The target was a putative zinc ribbon domain-containing protein from Flavobacteriaceae.

Target sequence: METIRTSKFCQSCGMPMKKDPQHGGLNKDGTKSADYCSYCYVNGEFTFKGNAKEMQAFCKEKMIEQGSSKFLAWLFTRSIPWLSRWRTKGK

Starting antibody Fv, numbered sequentially along each chain: VH: QVQLQESGPGLVKPSETLSLTCTVSGGSLGMAYYSWIRQPPGKGLEWIGYILGVGNTNYNPSLKSRVTISVDTSKKQFSLKLSSVTAADTAVYYCAREVFLLGLGISEIWGQGTMVTVSS VL: QSALTQPASVSGSPGQSITISCTGTSSDIGDDFGVSWYQQHPGKAPKFMIYDDDTRPSGVSNRFSGSKSGNTASLTISGLQAEDEADYYCSSYTEDYKKAFGGGTKLTVL

The two are predicted to dock like this:
């Protein structure tokens, strides 16, 4: 059987999935998520409960706390609302 | 600007439980690995375990029967309990946080460490 | 006993380059896991120097570089300075995503 397709980036926060030490978050059944990193997804639930705008603000804030300029924090977080977690809202 | 600070008793009697707290300032908990590492005097680093988020723990097999790592998000703290200690548990204990920052990569910071001596 | 093997000590003269090795099995350090490197001066907490085999975190001098080939990771320090005299540890996530440290390498600058 071929391996299950996995996203290159966490569809919640945007981190590269290959950089995740656990190689994916935990689904409720104990298997690894193909779409969400271990920082974001534990036992089938998201650790961050806000909307896309709030996730973007959270990541930007963390970058600024670590010394990034406001411009760079905006630049690297601007794609978050387009990740699939946030594009399926309203369902 | 994020800082970690270990706190707890510096002296613990044999057979009792070593209990330490790491306080995180300058950020919220969550979306990070929170680890405990120890270093006996004159020796190398030994990973004790981590907690990811609020409930996903992983422990060093040699210690796992005696170790509990927990988190209190409201106090921005995570804690180590190591039961049934002996003199072999005498070490400097460090807490550490590993987080992924978009565009910047992984950031890992350590507390300054606290010496815990196990002695009668 | 450490799952990751480092030499106990290395030495070099100011201005030279030195390399510290870190060797494990494929379950400890293979292609699936990134290696990190830490610098520790006496009495201080370890400092995060390299992650994911070859990536420097913000603020780390480009005199420090990492690489990995097979099951051996290497930390190379170029332009050696007296302040580089310290203990150096490698670390990796091993099988089952547990973390392991190497035994440490004492770098002496002569």
């Amino acid at each position: 059987m071929e391996t299950i397709r996995t996203s290159k980036f966490c569809q919640s926060c945007g981190m590269p999935m290959k950089k995740d030490p656990q190689h994916g978050g935990l689904n409720k059944d104990g298997t690894k998520s193909a779409d969400y990193c271990s920082y974001c997804y534990v036992n089938g639930e998201f650790t961050f409960k806000g909307n896309a705008k709030e996730m973007q603000a959270f990541c930007k804030e963390k970058m600024i706390e670590q010394g990034s300029s406001k411009f760079l924090a905006w630049l690297f977080t601007r794609s978050i609302p387009w990740l699939s977690r946030w594009r399926t809202k309203g369902k | 600007q994020v800082q970690l600070q270990e706190s707890g008793p510096g002296l613990v009697k044999p057979s009792e439980t070593l209990s330490l707290t790491c306080t995180v300032s300058g950020g919220s908990l969550g979306m990070a690995y929170y680890s405990w590492i120890r270093q006996p005097p004159g020796k190398g680093l030994e990973w004790i375990g981590y907690i990811l988020g609020v409930g996903n723990t992983n422990y060093n097999p040699s210690l796992k029967s005696r170790v509990t790592i927990s988190v209190d998000t409201s106090k921005k703290q995570f804690s180590l309990k190591l039961s049934s200690v002996t003199a072999a548990d005498t070490a400097v204990y460090y807490c550490a946080r590993e987080v992924f920052l978009l565009g910047l990569g992984i950031s890992e910071i350590w507390g300054q460490g606290t010496m815990v001596t196990v002695s009668s | 006993q450490s799952a990751l093997t480092q030499p106990a000590s290395v030495s070099g003269s100011p201005g030279q380059s030195i390399t510290i090795s870190c060797t494990g099995t494929s379950s400890d350090i293979g292609d699936d896991f990134g290696v990190s490197w830490y610098q520790q001066h006496p009495g201080k907490a370890p400092k995060f120097m390299i992650y994911d085999d070859d990536t420097r975190p913000s603020g780390v001098s480009n005199r420090f570089s990492g690489s990995k080939s097979g099951n051996t990771a290497s930390l190379t320090i170029s332009g050696l300075q007296a302040e580089d005299e310290a203990d150096y540890y490698c670390s990796s996530y091993t099988e089952d995503y547990k973390k392991a440290f190497g035994g440490g390498t004492k770098l002496t600058v002569l």

All structures and binding outcomes here were predicted by computation, not measured.

The first mutant was heavy S28T, in CDR-H1, where the serine only grazed target F58 and K62. The predicted verdict on this variant: no real gain or loss. Threonine hydrogen bonded to target K62 and made backbone hydrogen bonds to K62 and E65, while heavy I106 picked up target P21. The extra contacts brought no clear benefit, so the starting design remained the incumbent.

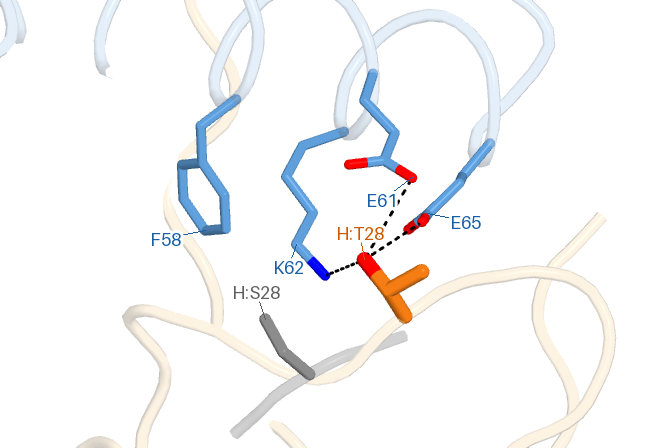
Heavy S28T with target F58, E61, K62 and E65, showing the old side chain in gray, the new one in orange and the target residues in blue. In every panel, a dashed line is a polar contact in that particular model; the text follows the consensus of the predictions, so the two can differ.

Heavy A32G removed a CDR-H1 methyl group that lightly touched target Y39. It would seem that the swap left predicted affinity lower. The mutant could not be placed reliably on the target, so there were no new contacts to inspect. Glycine may have loosened the loop, making its binding shape costlier to hold.

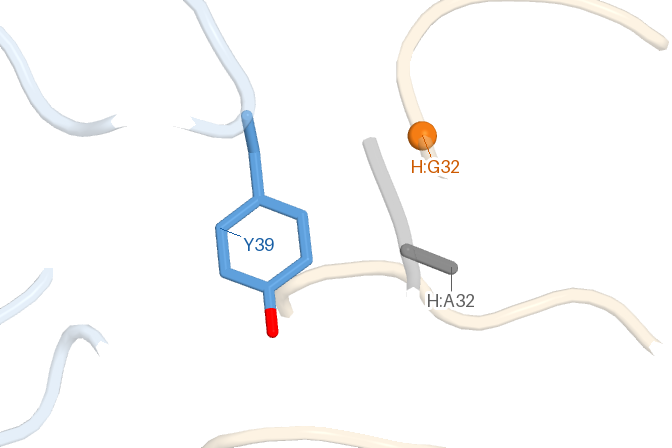
Heavy A32G beside target Y39.

Heavy S28E and heavy S107L came as a pair. S28 had skimmed target F58 and K62, and S107, in CDR-H3, had just reached target Q66. For binding to the target, the pair was predicted to be detrimental. No dependable complex emerged, and neither the added charge nor the added bulk could be blamed individually.

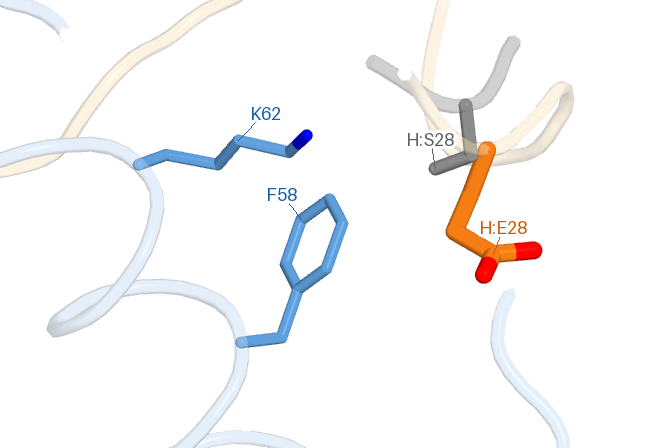
Heavy S28E beside target F58 and K62.

Heavy L102Q put an amide in CDR-H3, where leucine had rested against target G14, C59, T77 and I80. The modelled complex bound far more tightly than the incumbent's, and the swap was carried forward. Glutamine lay against target C59, F76 and T77 and hydrogen bonded to the backbone of C13. Heavy S28 also gained packing with target F58, heavy L101 reached target M63, and heavy F100 made a backbone hydrogen bond to target K62. The likely lesson was that this largely greasy site included a backbone group needing a polar partner, which glutamine could supply while still filling the space.

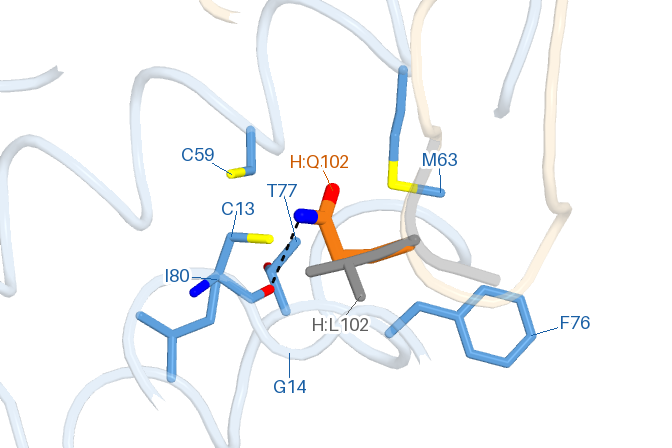
Heavy L102Q among target C13, G14, C59, F76, T77 and I80.

Heavy M31G deleted a CDR-H1 side chain that had nestled against target F48, M55 and F58. This variant was one to drop, with worse predicted binding. Glycine merely brushed target Y39 and T47. Some contacts appeared elsewhere, but those just gained by heavy S28, F100 and L101 vanished. Leaving the hydrophobic patch unfilled was probably the main cost.

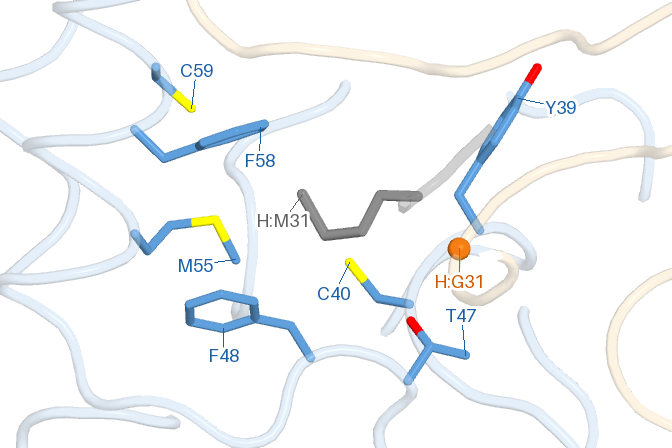
Heavy M31G with target Y39, T47, F48, M55 and F58.

Heavy E98M replaced the CDR-H3 glutamate that hydrogen bonded to target Y39. The swap appeared to leave computed affinity far lower. The bound arrangement was uncertain, but chemistry suggested a reason: methionine has a similar reach to glutamate, yet its sulfur is a poor partner for a tyrosine hydroxyl.

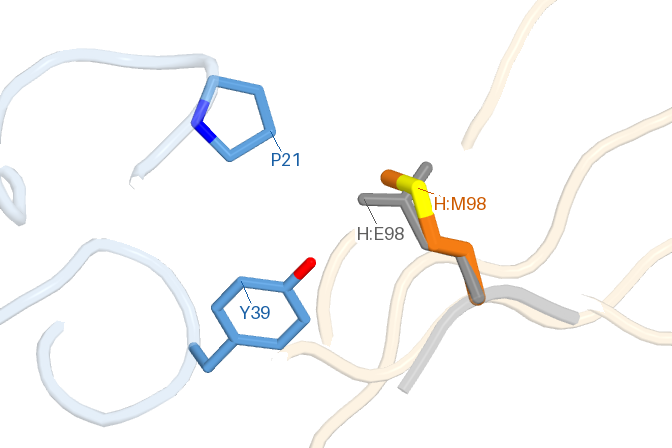
Heavy E98M laid onto the earlier design's pose, with target P21 and Y39.

Heavy M31Y offered target F48, M55 and F58 an aromatic ring in place of the methionine they had touched. For predicted binding, this was severely detrimental, and no trustworthy pose resulted. Taken with the glycine mutant, it suggested a site that needed filling but suited a flexible, nonpolar chain better than a rigid, hydroxyl-tipped ring.

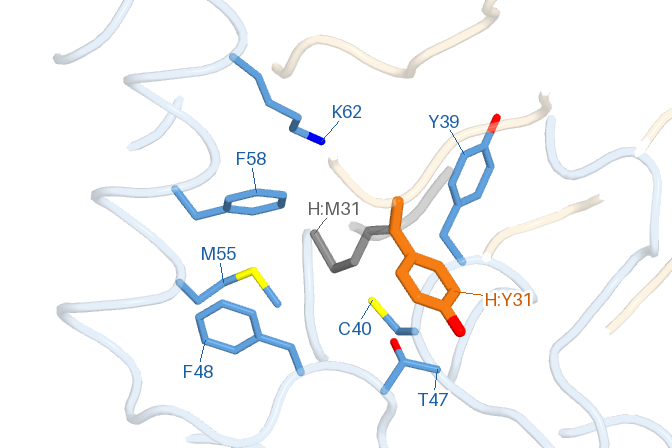
Heavy M31Y with target Y39, F48, M55 and F58.

Heavy G103L added a side chain in CDR-H3, where glycine had made only glancing contact with target F76. The resulting complex was predicted to be far less tight than the incumbent's. Leucine did pack against F76, and other gains included a salt bridge from heavy R97 to target E65. However, heavy S28, Y50 and L52 lost their respective contacts with target F58, Q22 and S38. The loop may have needed glycine's small size or backbone freedom to seat the rest of the interface.

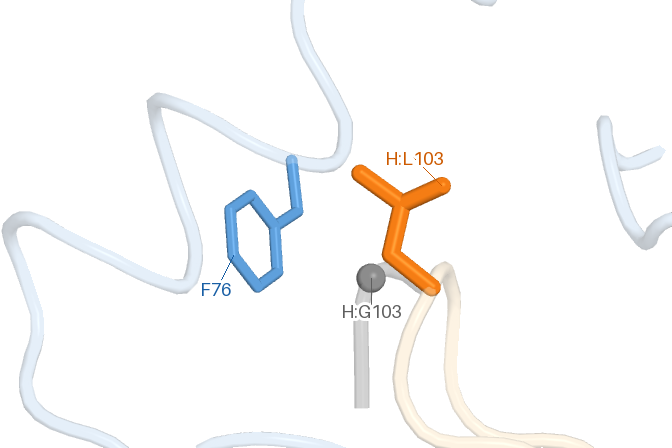
Heavy G103L beside target F76.

Heavy L101F enlarged a CDR-H3 leucine that lay against target K62, M63 and Q66. The call on this variant: drop it, as modelled binding was far worse. With no reliable structure, the cause could only be inferred, but a broad, flat ring may not have fitted where the branched leucine did.

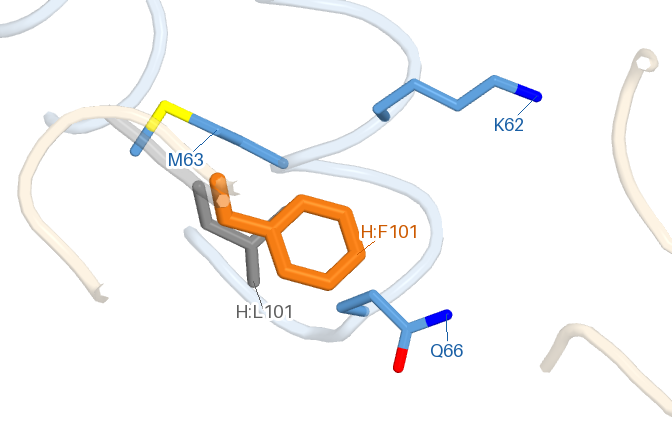
Heavy L101F with target K62, M63 and Q66.

Heavy E98Q arrived together with light D31G. The glutamate had hydrogen bonded to target Y39, whereas the CDR-L1 aspartate had no lasting target contact. It would seem that the pair left predicted affinity higher, and both swaps joined the incumbent. Heavy Q98 kept the bond to Y39, and light G31 still made no consistent contact. Heavy I106 gained packing with target M15, heavy S28 traded target F58 for a backbone hydrogen bond to E65, and heavy L52 lost target S38. Set beside E98M, this suggested that heavy 98 needed hydrogen bonding more than charge, though neither swap could be credited alone.

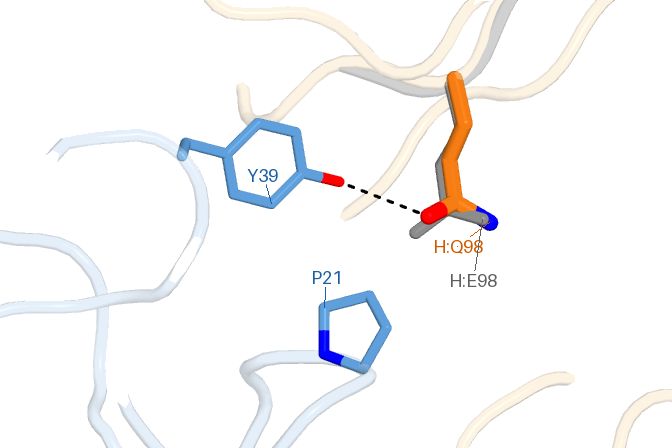
Heavy E98Q with target P21 and Y39.

The next mutant combined heavy Y33R with heavy L101F. The CDR-H1 tyrosine had hydrogen bonded to target Q22 and S38 and leaned on Y39, while the leucine had touched target K62, M63 and Q66. For binding, the combination was computed to be strongly detrimental, and its placement on the target was unresolved. L101F had already done badly alone on the previous incumbent, so the arginine's share of the damage was unknown.

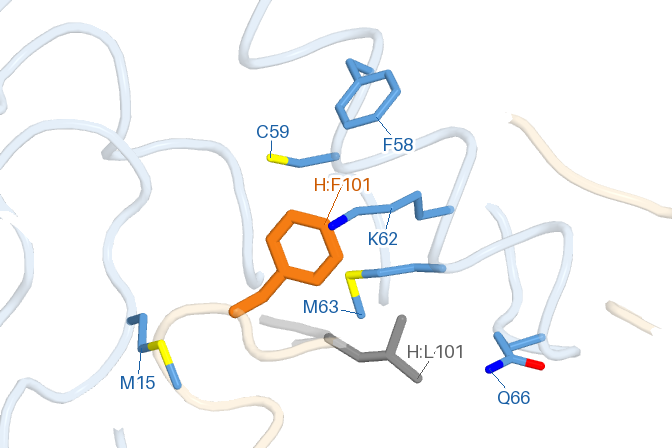
Heavy L101F, with the variant laid onto the earlier design's pose, near target F58, K62, M63 and Q66.

Light G34H changed a CDR-L1 glycine that scarcely reached target H23. The modelled complex held together more tightly than the incumbent's, so this mutant took over. Histidine settled against target K19 and P21. Light F33 gained contact with target H23, light Y97 with target P21, and heavy L52 with target S38, although heavy S28 lost its backbone bond to target E65. This glycine apparently bordered usable space, where a polar ring could cover the proline and the lysine's hydrocarbon stem.

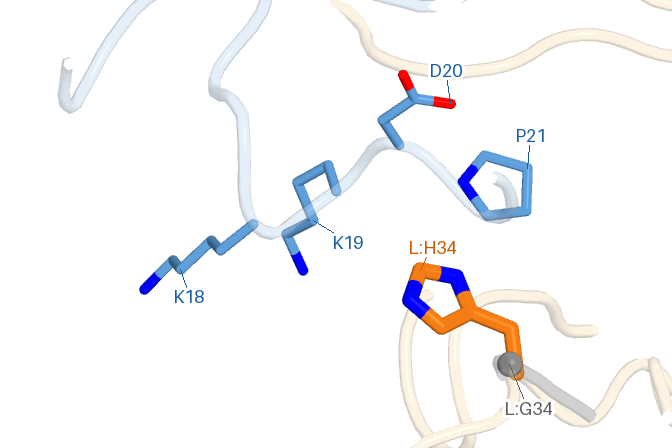
Light G34H with target K18, K19, D20 and P21.

Heavy Y33R was then paired with heavy Q102P. In this incumbent, the tyrosine touched target Q22 and Y39 and hydrogen bonded to S38, while the glutamine bonded to the target C13 backbone and contacted C59, F76 and T77. This variant was a discard, expected to bind far worse. It gave no credible bound structure. Both swaps replaced side chains that combined packing with hydrogen bonding, so either could have been responsible.

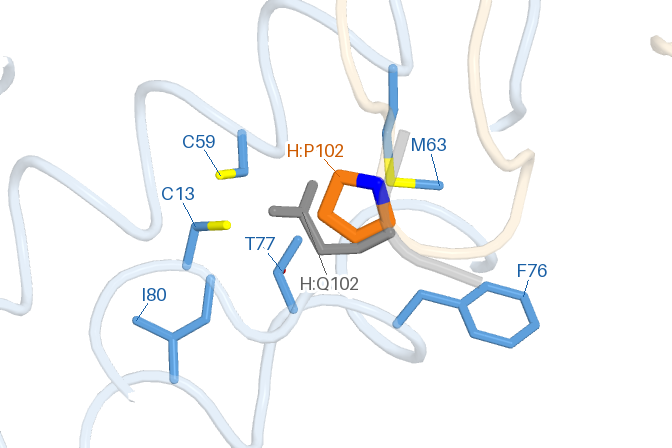
Heavy Q102P from the double mutant, with target C13, C59, F76 and T77.

Heavy Q102P was also tried alone, replacing the same glutamine at target C13, C59, F76 and T77. By itself, the swap appeared to leave predicted affinity far lower. Proline packed against target C59, M63, F76 and T77 but made no bond to C13. Heavy M31 also lost target C13, and heavy L101 and L104 lost target M63, while heavy S28 gained a backbone bond to target K62. Leucine and proline both offered packing without the hydrogen bond, which pointed to that bond as glutamine's advantage. Proline may also have distorted the loop.

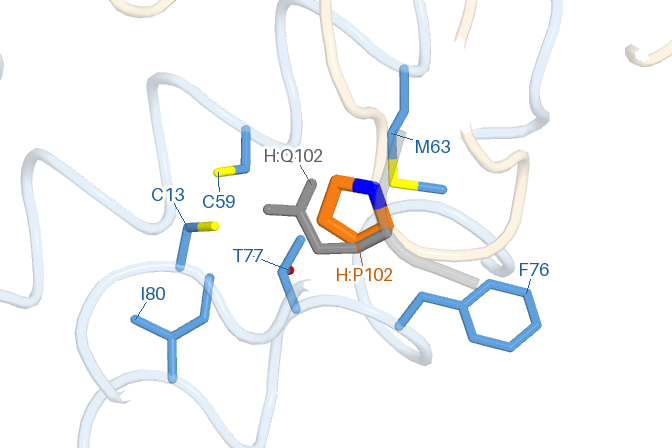
Heavy Q102P with target C13, C59, M63, F76 and T77.

Heavy V99I added one carbon to a CDR-H3 valine that sat against target K62. For predicted binding, the swap was essentially neutral, and the incumbent stayed. Isoleucine contacted target Q66 instead, plausibly exchanging one modest contact for another of similar worth.

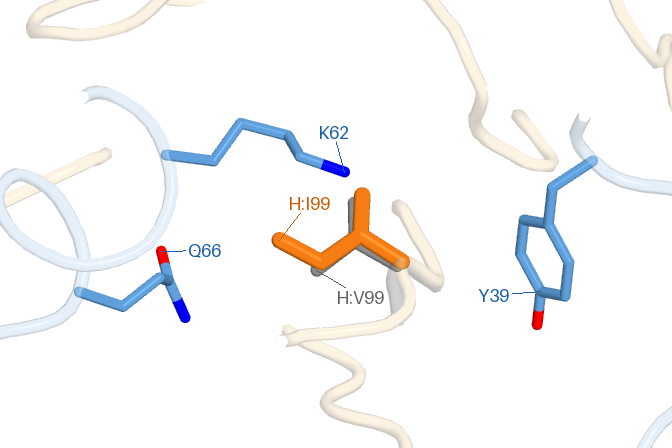
Heavy V99I with target Y39, K62 and Q66.

Light D32H replaced a CDR-L1 aspartate that both touched target H23 and made a backbone hydrogen bond to it. The complex was predicted to be about as tight as the incumbent's, so the swap was not kept. Histidine retained the backbone bond without the packing, and heavy S28 regained its backbone bond to target E65. A main-chain interaction can survive a change of side chain, which may explain the tolerance.

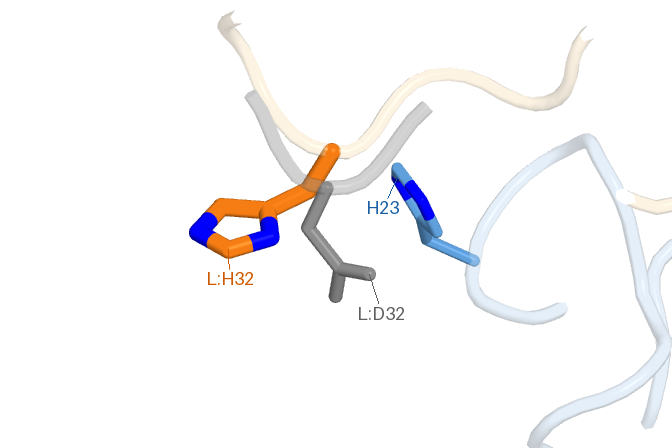
Light D32H beside target H23.

The best design overall carried heavy E98Q, heavy L102Q, light D31G and light G34H. It was predicted to bind far better than the start, with a confidently modelled interface.

Final sequence: VH: QVQLQESGPGLVKPSETLSLTCTVSGGSLGMAYYSWIRQPPGKGLEWIGYILGVGNTNYNPSLKSRVTISVDTSKKQFSLKLSSVTAADTAVYYCARQVFLQGLGISEIWGQGTMVTVSS VL: QSALTQPASVSGSPGQSITISCTGTSSDIGGDFHVSWYQQHPGKAPKFMIYDDDTRPSGVSNRFSGSKSGNTASLTISGLQAEDEADYYCSSYTEDYKKAFGGGTKLTVL

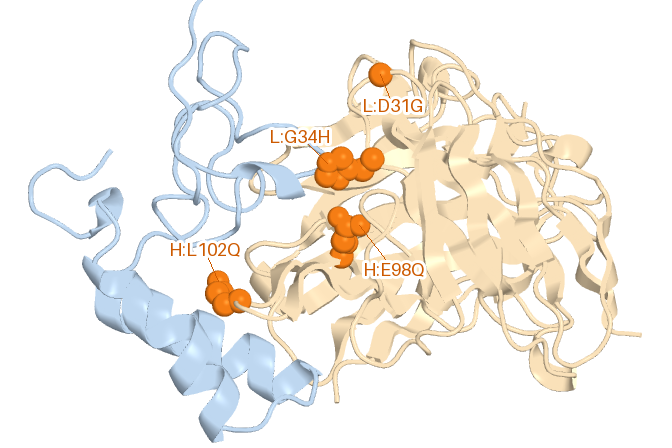
The whole final complex, with the target in pale blue, the binder in pale orange and the side chains that differ from the start as orange spheres.

Against this target, the predictions favored a CDR-H3 that mixed close packing with well-placed polar groups. The clearest preference was glutamine at heavy 102, reaching the target C13 backbone while lying against C59, F76 and T77. Heavy 98 favored a hydrogen-bonding partner for target Y39, with glutamine doing best in the company of light G31. Methionine suited heavy 31, against target F48, M55 and F58, and leucine suited heavy 101, against target K62, M63 and Q66. At light 34, histidine over target K19 and P21 was preferred to glycine.

The modelled interface also rested on residues never swapped alone: heavy Y33 and F100 around target Y39, light Y93 and Y97 at target P21, and light D52 in a salt bridge with target K19.

The predictions argued against glycine at heavy 31 or 32, tyrosine at heavy 31, methionine at heavy 98, phenylalanine at heavy 101, proline at heavy 102 and leucine at heavy 103. Overall, they favored keeping the existing hydrophobic fit and satisfying the target's polar groups, with extra bulk only where there appeared to be room for it.